The target was a VRR-NUC domain-containing protein: MRESEIERRLAVSVKKMGGMAVKFTSPGLDGVPDRIVLLPGRKIAFVELKAPGKKPRPLQVKRMRQLKSLGFPVYVVDGVEQIGGVLDEICAT

The starting binder was a nanobody, numbered sequentially along its chain: QVQLVETGGGLVQPGGSLRLSCTASGFTFSRYYMNWVRQAPGKGLEWLSLIRADGGSTSYADSVKGRFTISRDNAKNTLYLQMNSLQPDDTAVYFCARSVEGIPTIYLEWLHHWGQGTQVTVSS

Structure prediction before any mutation:
């Protein structure tokens, strides 16, 4: 399964919940997560997408830790089976 | 409310075996990855093993590979750890923890829901 299929499945699932999964870029800051997930009720999380079995690079891990230290939820998704649990956690925040 | 309860700990002789259980409630168990983590006396937390939501993939810390086996029964909302060839340095409190991510070992701070733990003591 390719990363692009995981991305598509995430976007569909988020839209079904009334939310948006948008691409996140920061020209001045390398290694940021690929996506921001926004759900009704002011729910927000950053999501790094990976092909199955791939791990984030060290710089990506550093950025994820920085975001978590500010209080934002951050997830790594490398399989479509994760999406339900990730969205459940975002909704519970 | 999310609840995880570990059972099956106890005293065992070196070379012995134990099977730990972790019963889950308050969430859809089959949507989550599950982890085992331990804390030896006076030591930090050590991640041991992860199993993906459908039970299709597992991973292990080098310290327990070949001796410990993680499994799950999604119909019973229960996670298991079969521990074989136990040695005194396996003495610890064992915790189960849920996650939604497959990055288990370096990032214990990403595990937000934990059980209370069960004591395992390996001694002559």

All structures and binding effects described here were computed, and none was measured.

The first variant carried Y32F and V100I and was predicted to weaken binding. In the starting binder, Y32 of CDR1 lay against the target's helical G85 and E89. V100 of CDR3 nestled among target Y75, G85, V86 and E89, with a backbone hydrogen bond to Q82. The variant could not be placed reliably on the target. Isoleucine may have crowded the valine's niche, but the two mutations could not be judged separately.

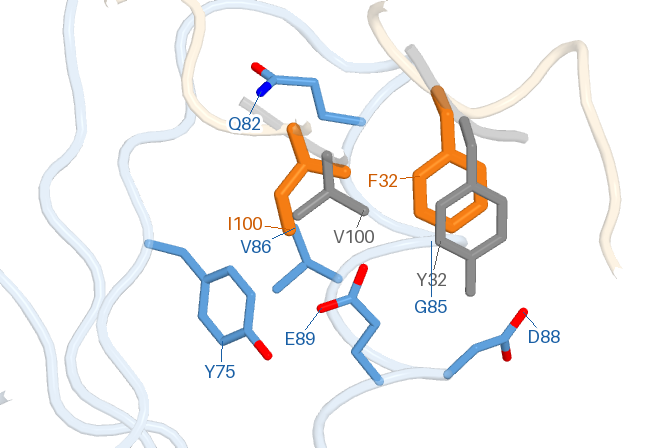
Binder mutations V100I and Y32F near target Y75, G85, V86 and E89, with old side chains gray, new ones orange and target residues blue. Dashes in these pictures mark polar contacts in a single prediction; the discussion ignores those that don't recur across predictions.

R52N with Y107D came out behind the starting design in the prediction. The binder's R52, in CDR2, had formed salt bridges with target D78 and E81, while its Y107, in CDR3, had rested on target V61. No dependable complex emerged. Asparagine cannot form a salt bridge and aspartate is a poor partner for valine, so either change could have been costly.

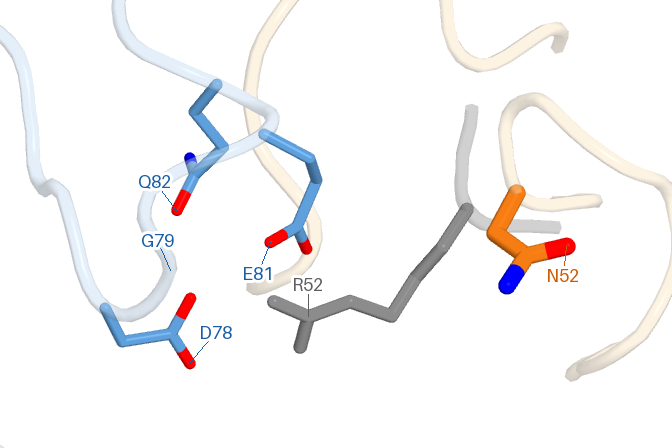
Binder mutation R52N beside target D78, E81 and Q82.

The CDR3 pair I106L and Y107F was predicted to boost binding. Binder residue 106 kept its backbone hydrogen bond to target R65 and, as leucine, also reached P56 and V61. The ring at binder position 107 moved from target V61 to M64, K68 and V76, while the binder's W110 lost touch with M64. Shedding the hydroxyl may have suited the ring to these largely nonpolar surroundings. This variant became the incumbent, the design on which further mutations were made.

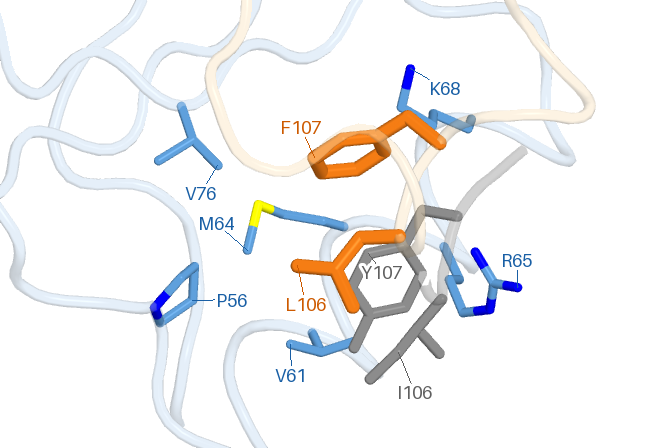
Binder mutations I106L and Y107F among target P56, V61, M64, R65, K68 and V76.

Y33Q and L106Q together underperformed badly in silico. The incumbent's Y33 had hydrogen-bonded to target E81 and leaned on Q82, and its L106 had covered target P56 and V61. The variant's position on the target was uncertain. Glutamine can still make hydrogen bonds, but it probably replaced neither the flat ring nor the hydrocarbon surface.

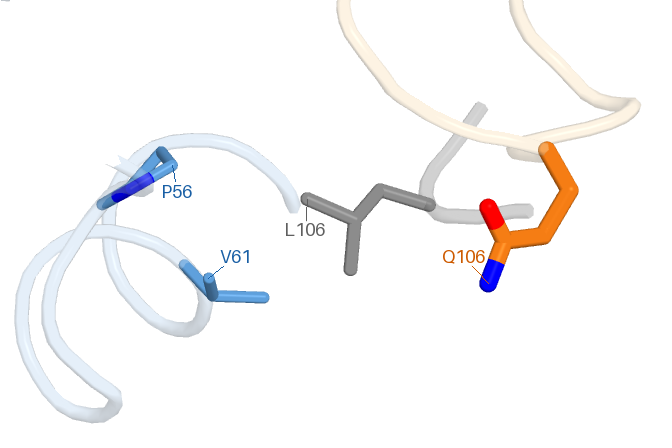
Binder mutation L106Q near target P56 and V61, with the variant laid onto the incumbent's pose.

A variant with E101D and L106I was expected to be a much weaker binder. The incumbent's E101 had lain against target Y75 and hydrogen-bonded to the backbone of V76, in a strand. Aspartate has a shorter reach, and returning binder position 106 to isoleucine may have given up the contacts with target P56 and V61. Without a trustworthy model of the complex, both explanations remained tentative.

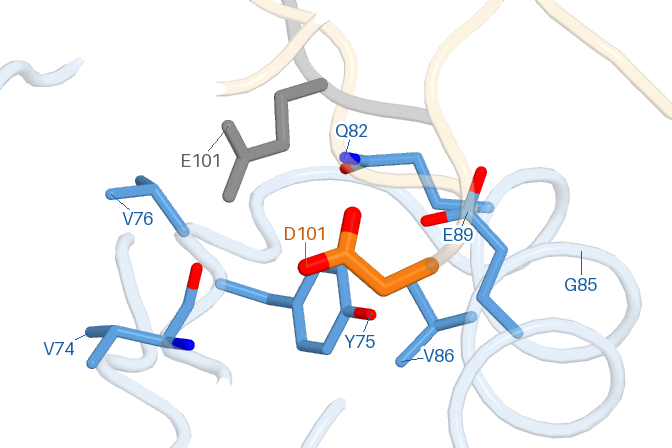
Binder mutation E101D near target V74, Y75 and V76, with the variant superimposed on the incumbent's pose.

R31H and Y32F, both in CDR1, were predicted to strengthen binding. At binder position 31, a salt bridge to target D88 gave way to a hydrogen bond with the same residue and contact with G84. The binder's F32 spread across target G85, D88 and E89, where the incumbent's tyrosine had met only G85. Glycines leave a helix surface open, which may favor flat rings. Elsewhere, binder E101 gained contact with target V76, and binder L106 left target P56 and V61. Because Y32F had also appeared in a losing variant, its value could not be read apart from its companions. Both mutations were carried forward.

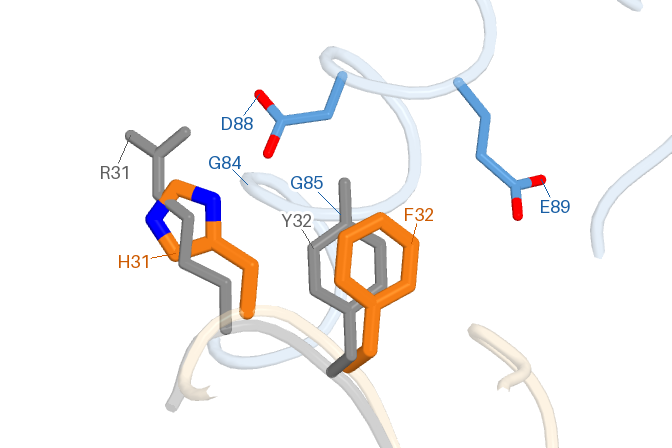
Binder mutations R31H and Y32F beside target G84, G85, D88 and E89.

Combining E101D with W110S was predicted to diminish binding sharply. The binder's D101 still hydrogen-bonded to the backbone of target V76 but no longer lay against Y75. Its S110 only grazed target K68, which tryptophan had rested on. In CDR1, H31 lost target G84 and D88, and F32 lost G85. Shortening both side chains seemed to unsettle the wider interface, despite new contacts from binder Y33 to target D78 and from binder F107 to target M64.

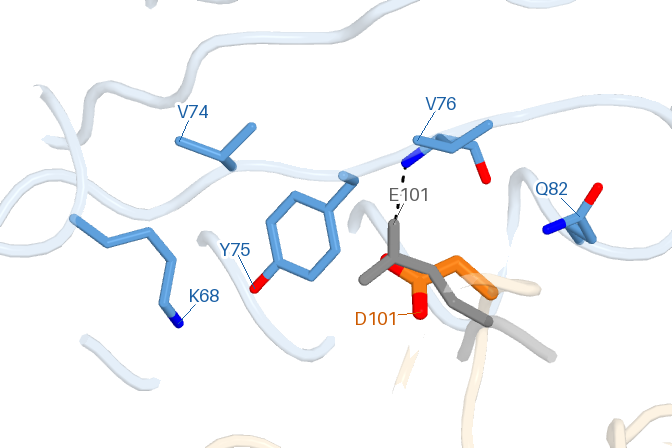
Binder mutation E101D alongside target V74, Y75 and V76.

F32H with Y33V came out far behind in the prediction. The binder's H32 kept target G85 and D88 but lost E89. Its V33 made no lasting contact, whereas tyrosine had engaged target E81 and Q82. Valine was probably too short for this role, and it has no hydroxyl. A new hydrogen bond between the backbones of binder H31 and target G85 evidently did not compensate.

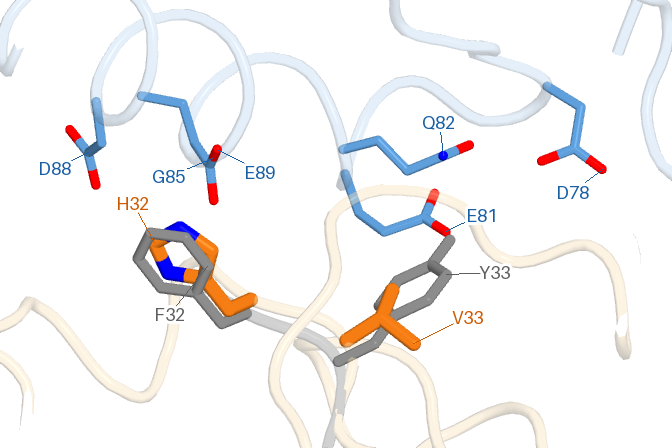
Binder mutations F32H and Y33V near target E81, Q82, G85, D88 and E89.

The variant bearing T28N and A53S outperformed the incumbent in silico. Both positions sat at the rim of the interface: binder residue 28 brushed target D88 before and after, and S53 in CDR2 came just within reach of target E81. Farther away, binder T105 gained contact with target K55, while binder R52 lost its salt bridge to target D78. These contacts did not clearly explain the gain. The variant became the new incumbent.

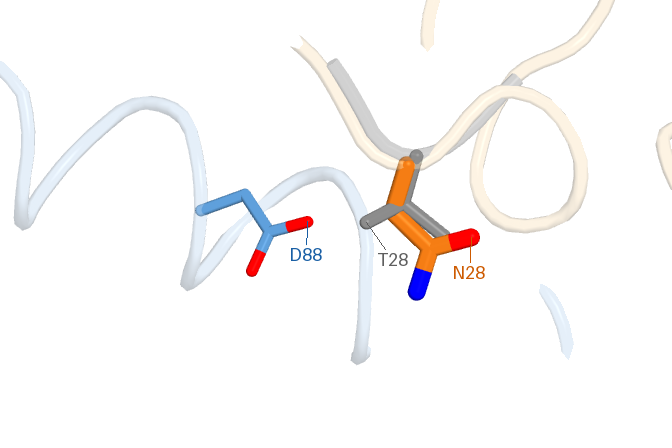
Binder mutation T28N near target D88.

F32I and E101H were predicted to weaken binding greatly. The binder's I32 only skimmed target G85 and E89, where phenylalanine had made fuller contact. Its H101 stayed against target Y75 and V76 and hydrogen-bonded to the backbones of both V74 and V76. However, binder P104 and T105 lost target K55, and binder Y33 no longer pressed against target E81. The added hydrogen bond apparently counted for less than the lost packing.

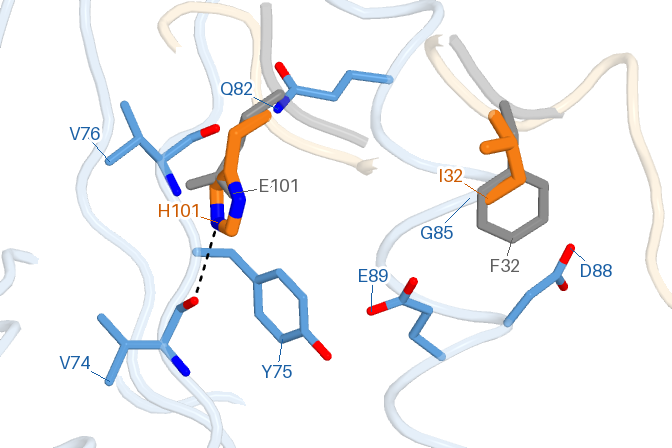
Binder mutations E101H and F32I with target V74, Y75, V76, G85, D88 and E89.

With F32Y and F107E, the nanobody was expected to be a far weaker binder. Its Y32 hydrogen-bonded to target E89 but no longer covered G85 and D88. Binder F107, which in this incumbent rested on target V61, became a glutamate paired with target R65. Meanwhile, the binder's E109 lost its own salt bridge to R65, and its W110 lost target M64 and R65. The new charge thus seemed to displace an existing ion pair while sacrificing nonpolar contact.

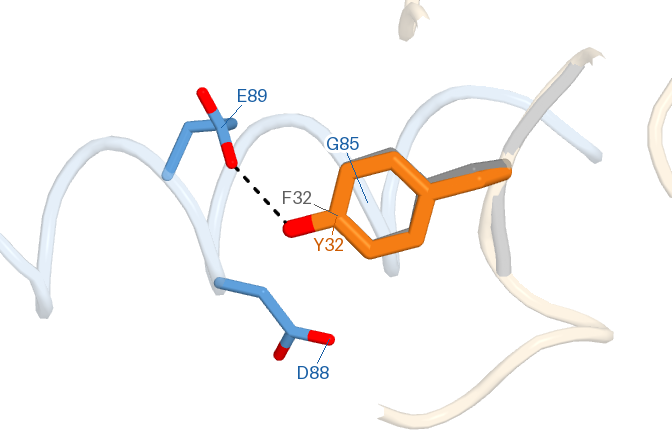
Binder mutation F32Y beside target G85, D88 and E89.

Y33I plus V100T underperformed in silico. The binder's I33 still touched target Q82 but lost both the hydrogen bond and the packing with E81. Its T100 preserved most of valine's contacts, though not the one with target Y75. Threonine resembles valine in shape, but its hydroxyl may have fitted this partly nonpolar niche less well. Binder R52 gained bonds to target D78 and Q82, while binder P104 and T105 lost contacts with the target loop around K55.

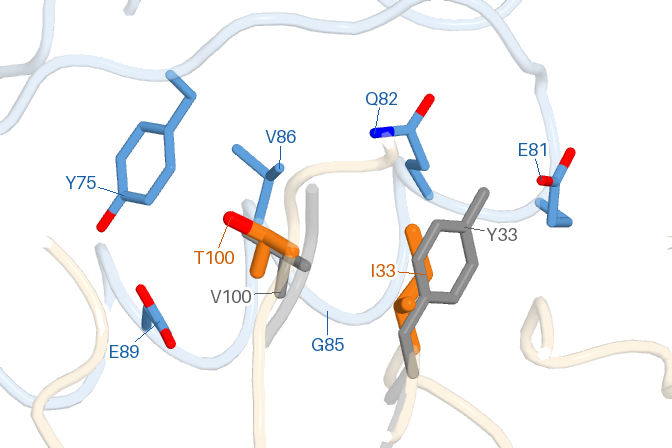
Binder mutations V100T and Y33I among target Y75, E81, Q82, G85, V86 and E89.

F32W paired with F107L was predicted to diminish binding severely. The incumbent's two phenylalanines had met the target at separate sites, F32 at G85, D88 and E89, and F107 at V61. The variant settled into no convincing arrangement. Tryptophan may have been too bulky against the helix, or leucine a poor substitute for a flat ring.

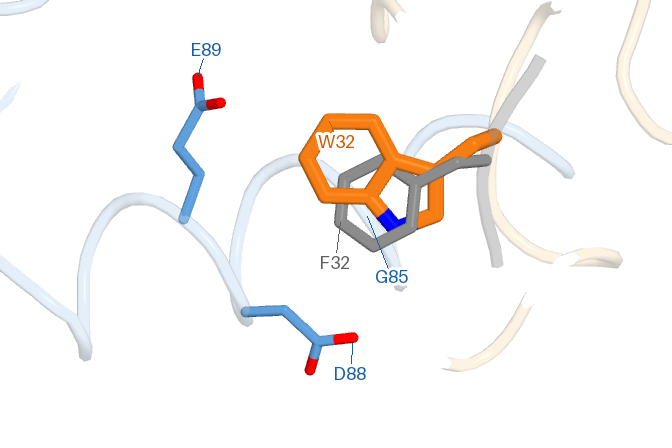
Binder mutation F32W near target G85, D88 and E89.

The CDR3 mutations E109M and W110R came out far behind in the prediction. Methionine removed the binder's salt bridge to target R65 and found no steady partner. Binder W110 had lain across target M64, R65 and K68. The arginine replacing it hydrogen-bonded to the backbone of target V74 but brought a positive charge close to K68. Removing an acid and adding a base probably suited this basic helix poorly, and the binder also lost contacts with target K55 and P56.

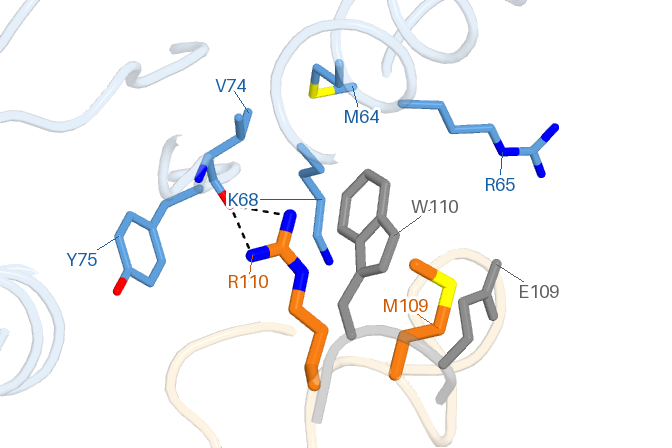
Binder mutations W110R and E109M facing target M64, R65, K68 and V74.

H31I and P104E underperformed by a wide margin in silico. The incumbent's H31 had touched target G84 and hydrogen-bonded to D88, while its P104 had sat against target G53 and K55. No reliable binding geometry was found for the variant. An isoleucine side chain cannot make that hydrogen bond, and losing proline may have loosened CDR3, whatever attraction glutamate offered the nearby lysine.

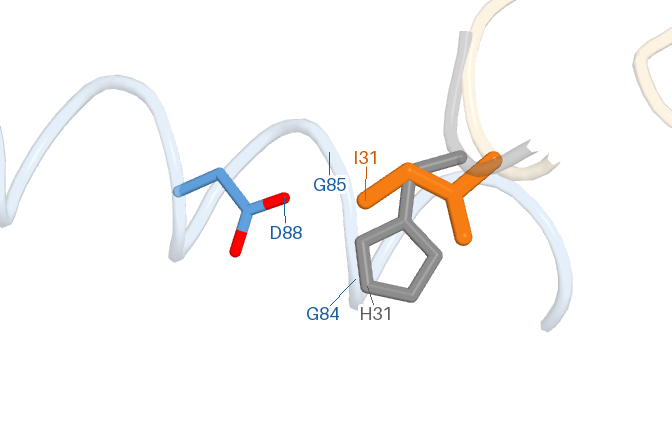
Binder mutation H31I near target G84, G85 and D88, with the variant laid onto the incumbent's pose.

R98Y with E109W was predicted to weaken binding substantially. Each mutation removed a salt bridge, one from binder R98 to target E89 and the other from binder E109 to target R65. The new tyrosine scarcely reached E89. The tryptophan did lie against target R65 and K68, but aromatic bulk apparently could not make up for the lost charge pairing. Binder F32 also lost contact with target D88.

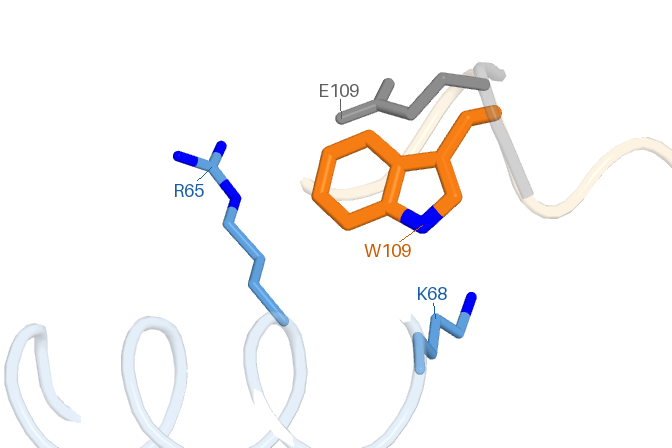
Binder mutation E109W beside target R65 and K68.

The best design overall carried T28N, R31H, Y32F, A53S, I106L and Y107F. It was expected to be a much stronger binder than the starting nanobody, and its interface was modelled with confidence.

Its sequence was: QVQLVETGGGLVQPGGSLRLSCTASGFNFSHFYMNWVRQAPGKGLEWLSLIRSDGGSTSYADSVKGRFTISRDNAKNTLYLQMNSLQPDDTAVYFCARSVEGIPTLFLEWLHHWGQGTQVTVSS

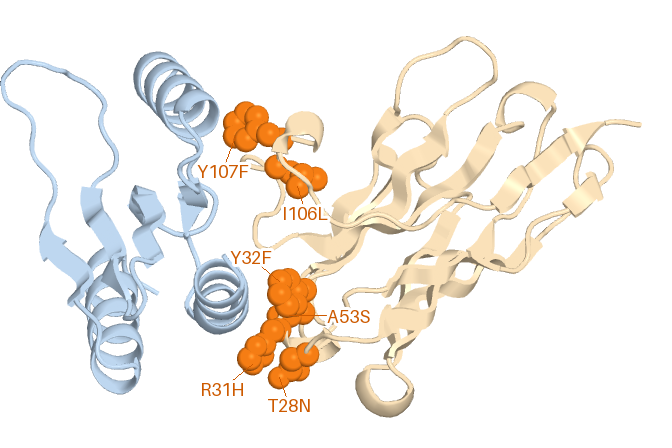
The whole final complex, with the target pale blue, the binder pale orange and side chains that differ from the start shown as orange spheres.

The predictions favored a binder that combined close packing with matched charges, although mutations always came in pairs and each single-position preference was therefore an inference. Along the target's acidic helix from E81 to E89, they favored rings in CDR1: a hydrogen-bonding histidine at 31, phenylalanine at 32 over target G85, and tyrosine at 33 reaching target E81 and Q82. The best design also kept its own R52 and R98 paired with target E81 and E89. At the target's strand, the favored binder residues were a compact, nonpolar valine at 100 and a glutamate at 101, long enough to lie against target Y75 while bonding to the backbone of V76.

Along the target's helix from V61 to K68, the predictions favored leucine at binder position 106 together with phenylalanine at 107, an acid at 109 for target R65, and a broad tryptophan at 110. Binder P104 and T105 covered the neighboring target loop. The predictions argued against replacing the rings at binder positions 32, 33, 107 and 110 with smaller or charged side chains, shortening residue 101, giving up the salt bridges to target R65 and E89, or placing a positive charge beside target K68. A new hydrogen bond or ion pair generally did not rescue a variant that had surrendered one of those rings.